Student: The target is an ArsR family transcriptional regulator from Rothia, and the binder is a 94-residue minibinder. Which part of the target does the binder cover?
Target sequence: MKPVEDQSPEVLAAVYSFGNALRLAIIRRLQDGPKFRAEIIGDLDVSWTSASHQLQYLREQGLVIAEQVPGVGRPVRYSLDPERVDEVLQAFLAYFRGDSLDAP
Starting design: GKKEEKIIYRLFSIIMEFAFDIIDNYEIFSDFDEDDYEIEIDIIDDIFDIFEIFIDAFKEFAKEDKDNKSTFLRAINDMKDLKTMLLEVKEKLQ

In silico complex, binder last:
């Protein structure tokens, strides 16, 4: 659908990642470094399962990276991929501003 | 009281992190040694017993503390959902 679908995968990733309050909050909390799930949830008023689903979505977009770290229970830690975050943000801004568009 | 609620919720959060790490390691990093999976399977039944203790406590907290009722009911639902997920992991590894 060319006129409606001139939004690239990166523009769509921005809309669904930045346009969702919980996903945006997770991204914001990861800006200052890697965090465990409990640290990301922190004082957010959300369920553990909902937060985990949003982490999975952000991982699927390449925005969030999961890593095993040494420790009891094989802890998993999450971080942002800063290059991917910038790529998605820049694609959104270019589309929003009406710059030259490269449709998917 | 509120002091007891805070302590119990903190312990609940620690157990939830462990339980979700089991799920993540199985689903994301499926490079576990079979012996390591057997250890985690043994712990899953203990986690279910601990969940029953927390569920009973949170039901009482929800009755006593109306300001935090939704927090405790949500935690109960999280444990029920995670129990289902852990049962699927346990069955696939046996």
């Amino acid at each position: 659908m060319k006129p409606v679908e001139d939004q690239s995968p990166e523009v769509l990733a921005a809309v669904y990642s930045f346009g969702n309050a919980l996903r945006l909050a997770i991204i914001r909390r990861l800006q200052d470094g890697p965090k465990f799930r409990a640290e990301i949830i922190g004082d957010l008023d959300v369920s553990w399962t909902s937060a985990s689903h949003q982490l999975q979505y952000l991982r699927e977009q390449g925005l969030v990276i999961a890593e095993q770290v040494p420790g009891v229970g094989r802890p998993v830690r999450y971080s942002l991929d800063p290059e991917r975050v910038d790529e998605v943000l820049q694609a959104f801004l270019a589309y929003f501003r009406g710059d030259s568009l490269d449709a998917p | 009281g509120k002091k007891e609620e805070k302590i119990i919720y903190r312990l609940f959060s620690i157990i939830m992190e462990f339980a979700f790490d089991i799920i993540d390691n199985y689903e994301i990093f499926s490079d576990f040694d079979e012996d390591d999976y057997e250890i985690e399977i043994d712990i899953i039944d203990d986690i279910f017993d601990i969940f029953e203790i927390f569920i009973d406590a949170f039901k009482e907290f929800a009755k006593e503390d109306k300001d935090n009722k939704s927090t405790f009911l949500r935690a109960i639902n999280d444990m029920k959902d995670l129990k289902t997920m852990l049962l699927e992991v346990k069955e696939k590894l046996q």

Tutor: It covers a patch built from helices, strands and loops. The target's Trp48 offers a broad aromatic face, with Thr49 and Ser52 beside it. Arg37, Arg59 and Arg74 supply positive charge, Asp45 a negative one, and Gly73, Pro75 and Val76 line a neighbouring edge. The binder meets this mostly with helix 1, helped by helices 2 and 3. Bear in mind that a structure prediction model supplies both the structures and the verdicts on binding; nothing here is a laboratory measurement.

Student: Take Asp21Asn, Asp36Glu and Phe54Leu together. Does that variant still hold onto the target as well as before?

Tutor: Yes, and even better, by prediction, so all three swaps are carried forward. Asn21, in helix 1, keeps Asp21's packing on the target's Pro75 and its hydrogen bond to the backbone of Val76. In helix 2, Asp36 had a salt bridge with the target's Arg74, which Glu36 loses, while residue 54 has no steady contact either way. The contacts don't explain the gain, and the swaps can't be credited separately.

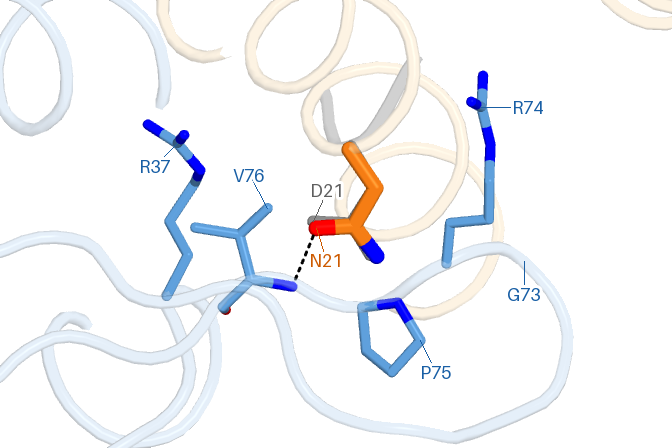
Asp21Asn near the target's Arg37, Gly73, Arg74, Pro75 and Val76, with the old side chain gray, the new one orange and the target blue. Throughout, dashed lines are the polar contacts of just the one model drawn; a bond that most other predictions lack is treated as absent in the text.

Student: Next is Phe12Pro, in helix 1. Does it improve complementarity at the interface?

Tutor: No, predicted binding worsens, and the working design stays as it was. Phe12 packs on the target's Trp48; Pro12 has no steady contact. The binder's Tyr9 and Ser13 move onto Trp48, but Asp24 loses its packing on Val76, and the binder's Arg74 loses its packing on Asp45 and Val46. Proline lacks an aromatic ring and tends to disturb helices, which probably accounts for the loss.

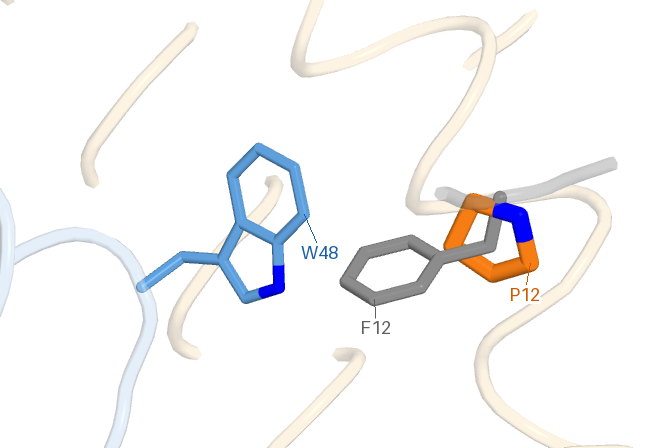
Phe12Pro beside the target's Trp48.

Student: How does Asp78Gln, in helix 3, alter the interaction?

Tutor: The model expects it to be greatly diminished, so Asp78 stays. Asp78 packs on the target's Ser47 and Trp48 and hydrogen-bonds to the backbone of Trp48 and Thr49, and to Thr49's side chain. Gln78 keeps only the Ser47 packing and the Trp48 backbone bond. The binder's Arg74 also loses its packing on Asp45, Val46 and Ser47. Glutamine is longer and uncharged, so it may be a poor stand-in for a compact acid here.

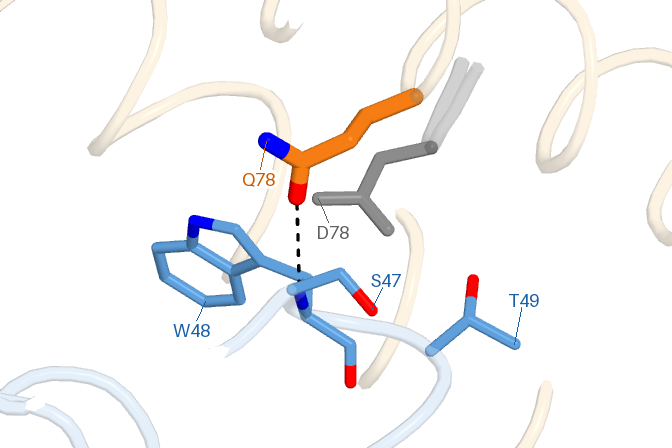
Asp78Gln near the target's Ser47, Trp48 and Thr49.

Student: Were the binder to carry Glu17Ile, how would it fare against the working design?

Tutor: Likely worse, so this swap is dropped. In helix 1, Glu17 hydrogen-bonds to the backbone of the target's Arg37 and Ala38 and packs on Arg37 and Trp48. Ile17 packs on Ala38 and Trp48 but can't make those hydrogen bonds, a likely reason for the drop. Nearby, Asn21 trades its Pro75 and Val76 contacts for a hydrogen bond to the backbone of Gly73.

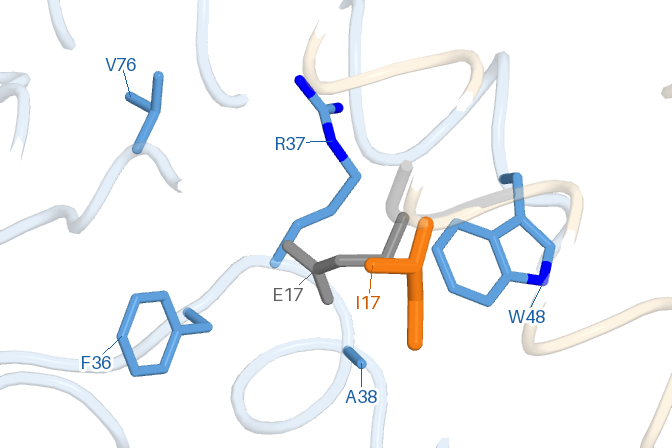
Glu17Ile near the target's Phe36, Arg37, Ala38, Trp48 and Val76.

Student: How would you classify Asp24Asn, also in helix 1?

Tutor: Affinity-reducing, and strongly so in the predictions; Asp24 is kept. It forms a salt bridge with the target's Arg37, packs on Val76 and hydrogen-bonds to Tyr78. Asn24 retains only the Tyr78 bond. Asparagine is nearly the same size but carries no charge, so the lost salt bridge is the natural suspect.

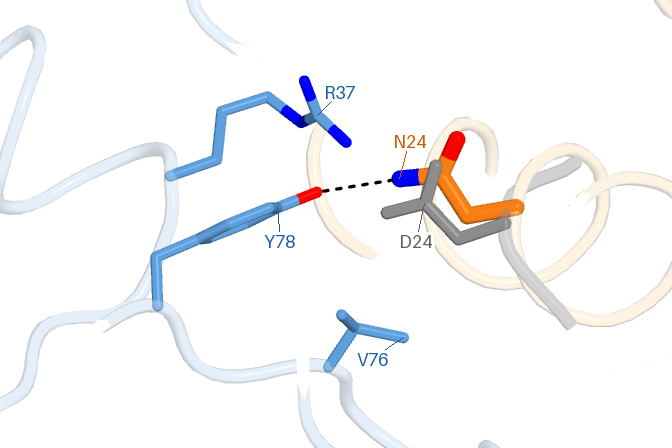
Asp24Asn near the target's Arg37, Val76 and Tyr78.

Student: Does the Phe20Tyr variant, again in helix 1, hold on as well as before?

Tutor: Yes, and better, according to the model, so Tyr20 joins the working design. Phe20 packs on the target's Arg37, Trp48, Thr49 and Ser52; Tyr20 keeps all of these but Thr49. The binder's Asp81 gains a hydrogen bond to Thr49, while Glu17 gives up its packing on Trp48. Tyrosine keeps the aromatic ring and adds a polar group, which may suit this mixed surface, though no hydrogen bond from Tyr20 itself appears.

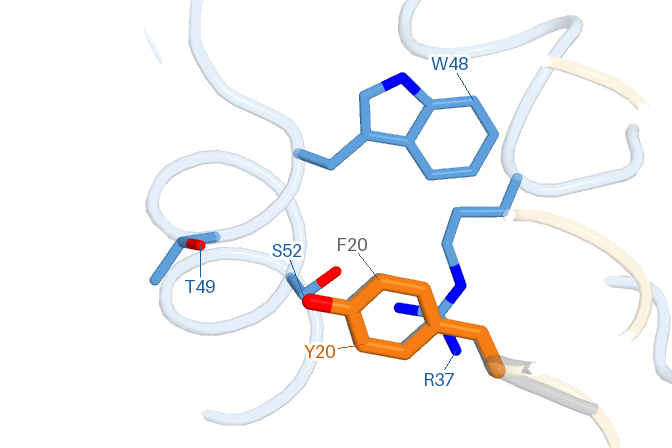
Phe20Tyr near the target's Arg37, Trp48, Thr49 and Ser52.

Student: Does Phe32Leu, in the loop after helix 1, improve complementarity?

Tutor: No, predicted binding is about unchanged, and Phe32 is kept. Phe32 packs on the target's Arg74, whereas Leu32 makes only slight contact with it. A hydrogen bond from the backbone of the binder's Asp31 to Arg74 goes too. Those contacts seem to add little in the model.

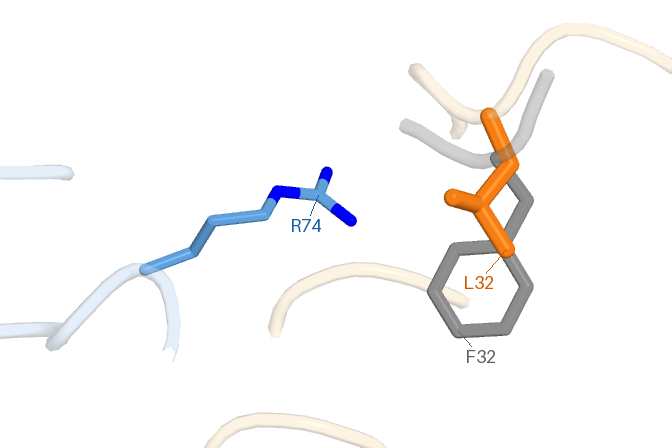
Phe32Leu near the target's Arg74.

Student: And Phe32Tyr at the same position: how does it alter the interaction?

Tutor: It leaves it essentially unaltered, by prediction, so Phe32 remains. Tyr32 has no steady contact with the target, not even with Arg74. Together with the leucine result, this suggests the side chain at 32 matters little.

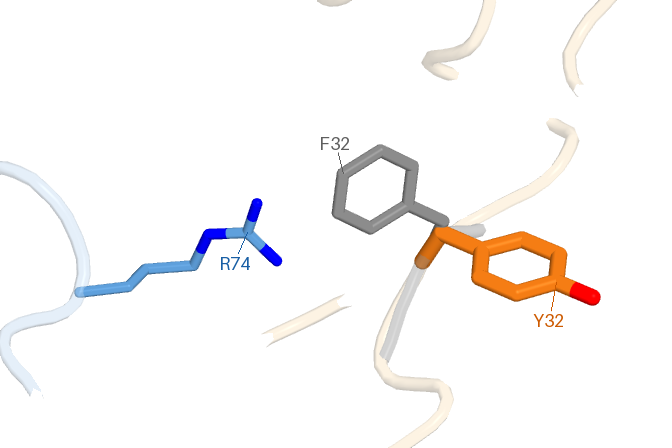
Phe32Tyr near the target's Arg74.

Student: Suppose the binder carries Tyr20His, Asp78Asn and Asp81Lys at once. How would it fare?

Tutor: Likely far worse than the working design, so none is adopted. Before the change, Tyr20 packs on Arg37, Trp48 and Ser52, Asp78 holds Ser47, Trp48 and Thr49, and Asp81 packs on and hydrogen-bonds to Thr49. The model can't place the three replacements reliably, so their contacts can't be read. Removing two acids and adding a lysine changes the local charge sharply, but this design can't divide the blame.

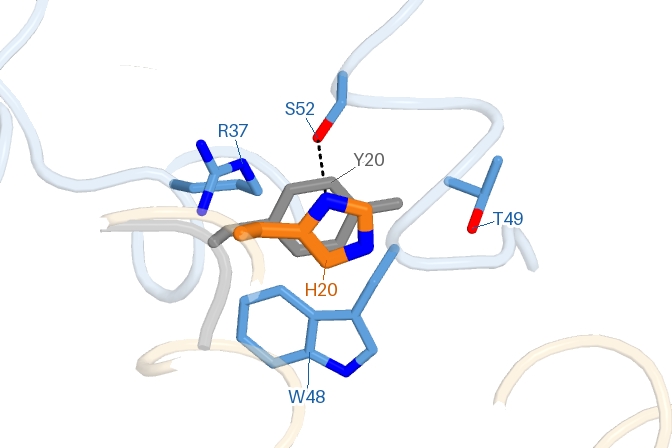
Tyr20His near the target's Arg37, Trp48, Thr49 and Ser52.

Student: Classify the design with Asn25Lys, Phe29Leu and Arg74Tyr.

Tutor: Strongly affinity-reducing, the model predicts, and all three are left out. In helix 1, Asn25 hydrogen-bonds to the target's Gln68 and the backbone of its Arg74, while Phe29 packs on Ala66, Glu67, Gln68 and Val76. In helix 3, the binder's Arg74 has a salt bridge with Asp45. The new side chains have no dependable positions. Lys25 would bring positive charge towards the target's Arg74, and Tyr74 can't replace the salt bridge, but the individual effects stay unknown.

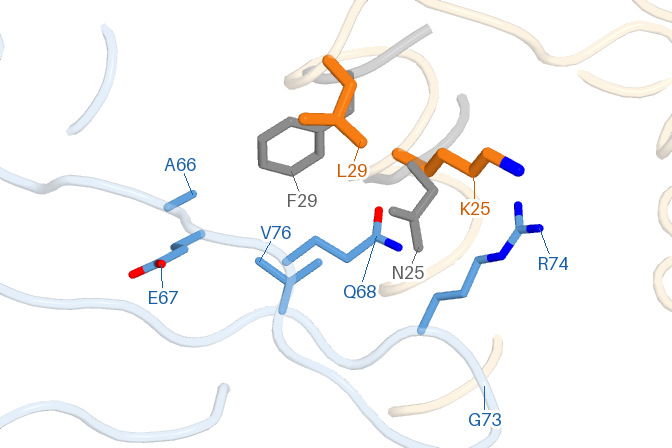
Asn25Lys and Phe29Leu near the target's Ala66, Glu67, Gln68, Gly73, Arg74 and Val76.

Student: Does Asn25Trp, by itself, hold onto the target as well?

Tutor: No, it is predicted to hold on less well, so Asn25 stays. Trp25 keeps the hydrogen bond to the backbone of the target's Arg74 and packs on Gly73 and Arg74, but the bond to Gln68 disappears. So does the one from Asp31's backbone to Arg74. Tryptophan's bulk may fit poorly where a small polar side chain sat.

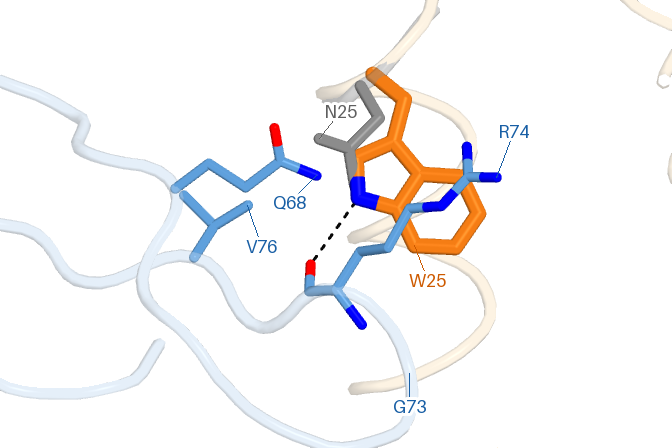
Asn25Trp near the target's Gln68, Gly73, Arg74 and Val76.

Student: Does Asn21Lys improve complementarity?

Tutor: No, binding worsens greatly in the predictions, and Asn21 is retained. Lys21 loses Pro75 and the hydrogen bond to the backbone of Val76, bonding instead to the backbone of Gly73 and packing on Gly73 and Val76. Phe18 also loses Gly73, and Asn25 its packing on the target's Arg74. A positive charge near an arginine-rich surface is a plausible cause.

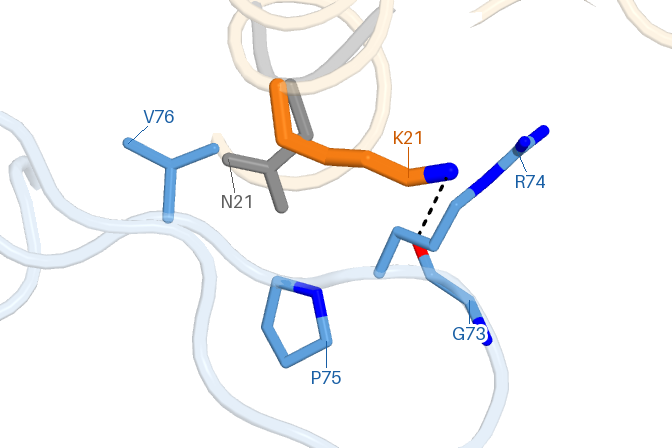
Asn21Lys near the target's Gly73, Arg74, Pro75 and Val76.

Student: How does Asp78Asn alone alter the interaction?

Tutor: It is expected to be much diminished, so Asp78 stays. Asn78 still packs on Ser47 and Trp48 and hydrogen-bonds to the backbone of Trp48, but both bonds to Thr49 are gone, as is Asp81's packing there. Asparagine is close in size to aspartate, so the missing charge probably matters.

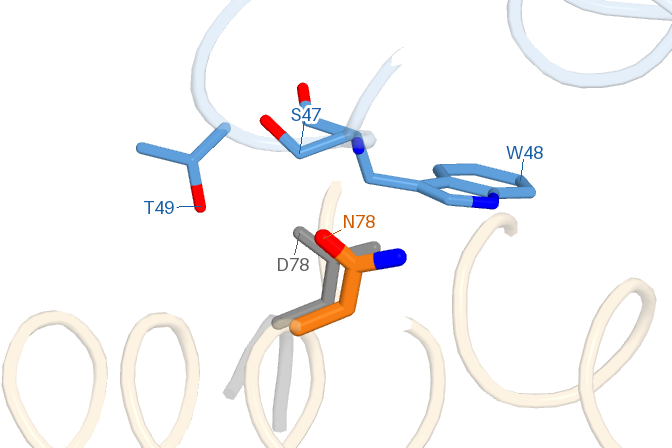
Asp78Asn near the target's Ser47, Trp48 and Thr49.

Student: How would Glu17Trp, Asn25Ser and Phe29Thr fare together?

Tutor: Likely far worse than the working design, so none is carried forward. They replace Glu17's hydrogen bonds to the backbone of Arg37 and Ala38, Asn25's polar contacts and Phe29's broad packing. The model gives no trustworthy placement for the new side chains. Losing polar groups at 17 and an aromatic ring at 29 could both hurt, but the shares can't be separated.

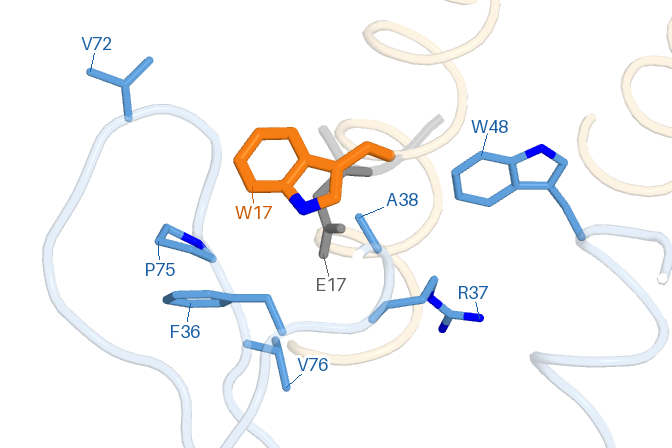
Glu17Trp near the target's Phe36, Arg37, Ala38, Trp48, Val72, Pro75 and Val76.

Student: Classify Glu17Asp, Glu40Asn and Arg74His as a set.

Tutor: Affinity-reducing, by prediction; the working design is unchanged. Asp17 keeps the hydrogen bonds to the backbone of Arg37 and Ala38, though it packs on Ala38 rather than Arg37. In helix 2, Asn40 loses Glu40's salt bridge with the target's Arg74. In helix 3, His74 loses the binder arginine's salt bridge with Asp45 and its packing. Two lost charge pairs are a reasonable explanation, but the set doesn't isolate either.

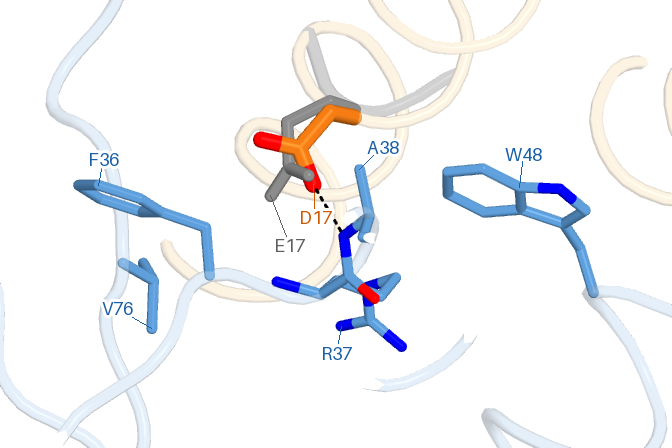
Glu17Asp near the target's Phe36, Arg37, Ala38, Trp48 and Val76.

Student: Does the Glu17Val variant still hold on as well?

Tutor: No, the model has it holding on far less well, so Glu17 stays. Val17 packs on Trp48 but loses the hydrogen bonds to the backbone of Arg37 and Ala38, along with the packing on Arg37. As with isoleucine, a greasy side chain can't supply the polar link.

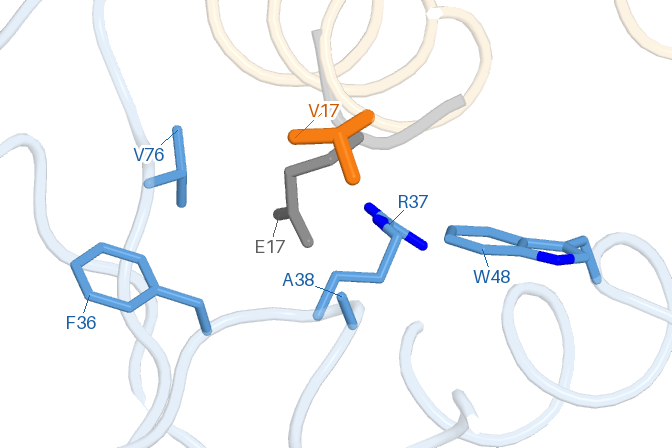
Glu17Val near the target's Phe36, Arg37, Ala38, Trp48 and Val76.

Student: Does Tyr20Gly improve complementarity?

Tutor: No, predicted binding worsens greatly, and Tyr20 is kept. Gly20 leaves only a faint contact with Trp48. The binder's Ile23, Leu82 and Met85 move onto Trp48, but Phe12 leaves it, and Glu17 loses its contacts with Arg37. Glycine has no side chain to fill the space, and it also loosens helices.

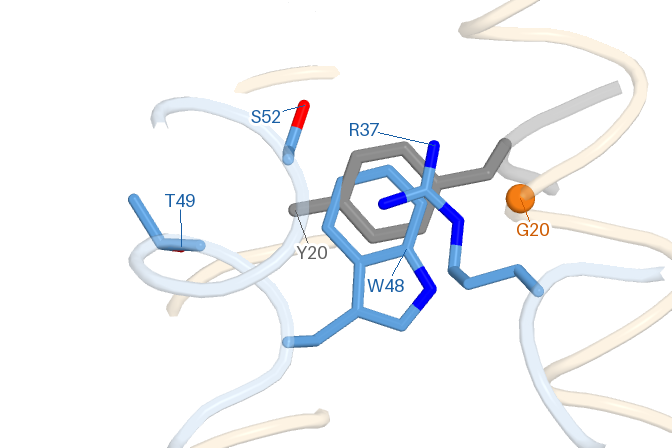
Tyr20Gly near the target's Arg37, Trp48, Thr49 and Ser52.

Student: Which design stands as the best, then?

Tutor: The one carrying Asp21Asn, Asp36Glu, Phe54Leu and Phe20Tyr, which is predicted to bind better than the start.
Final design: GKKEEKIIYRLFSIIMEFAYNIIDNYEIFSDFDEDEYEIEIDIIDDIFDIFEILIDAFKEFAKEDKDNKSTFLRAINDMKDLKTMLLEVKEKLQ

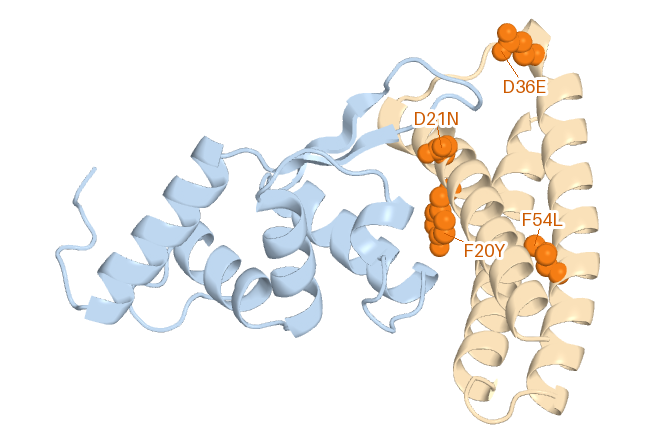
The whole final complex, with the target pale blue, the binder pale orange and the side chains that differ from the start shown as orange spheres.

Student: What does this target want from a binder?

Tutor: The predictions favor acids at 24 and 78, facing the target's Arg37 and the Ser47 to Thr49 stretch; even the uncharged look-alike asparagine costs a lot at either place. They favor Glu17 for its hydrogen bonds to the backbone of Arg37 and Ala38, and disfavor isoleucine and valine there. Aromatic side chains suit 12 and 20, against Trp48, with tyrosine ahead of phenylalanine at 20. Small, polar asparagine suits 21 and 25: avoid lysine at 21 and tryptophan at 25. Position 32 tolerates change. Keeping Phe29, Glu40 and the binder's Arg74 looks prudent, but they were changed only in groups, so their separate worth is unsettled. Above all, avoid trading well-placed charge or polar contacts for grease, and avoid proline or glycine where helix 1 meets Trp48.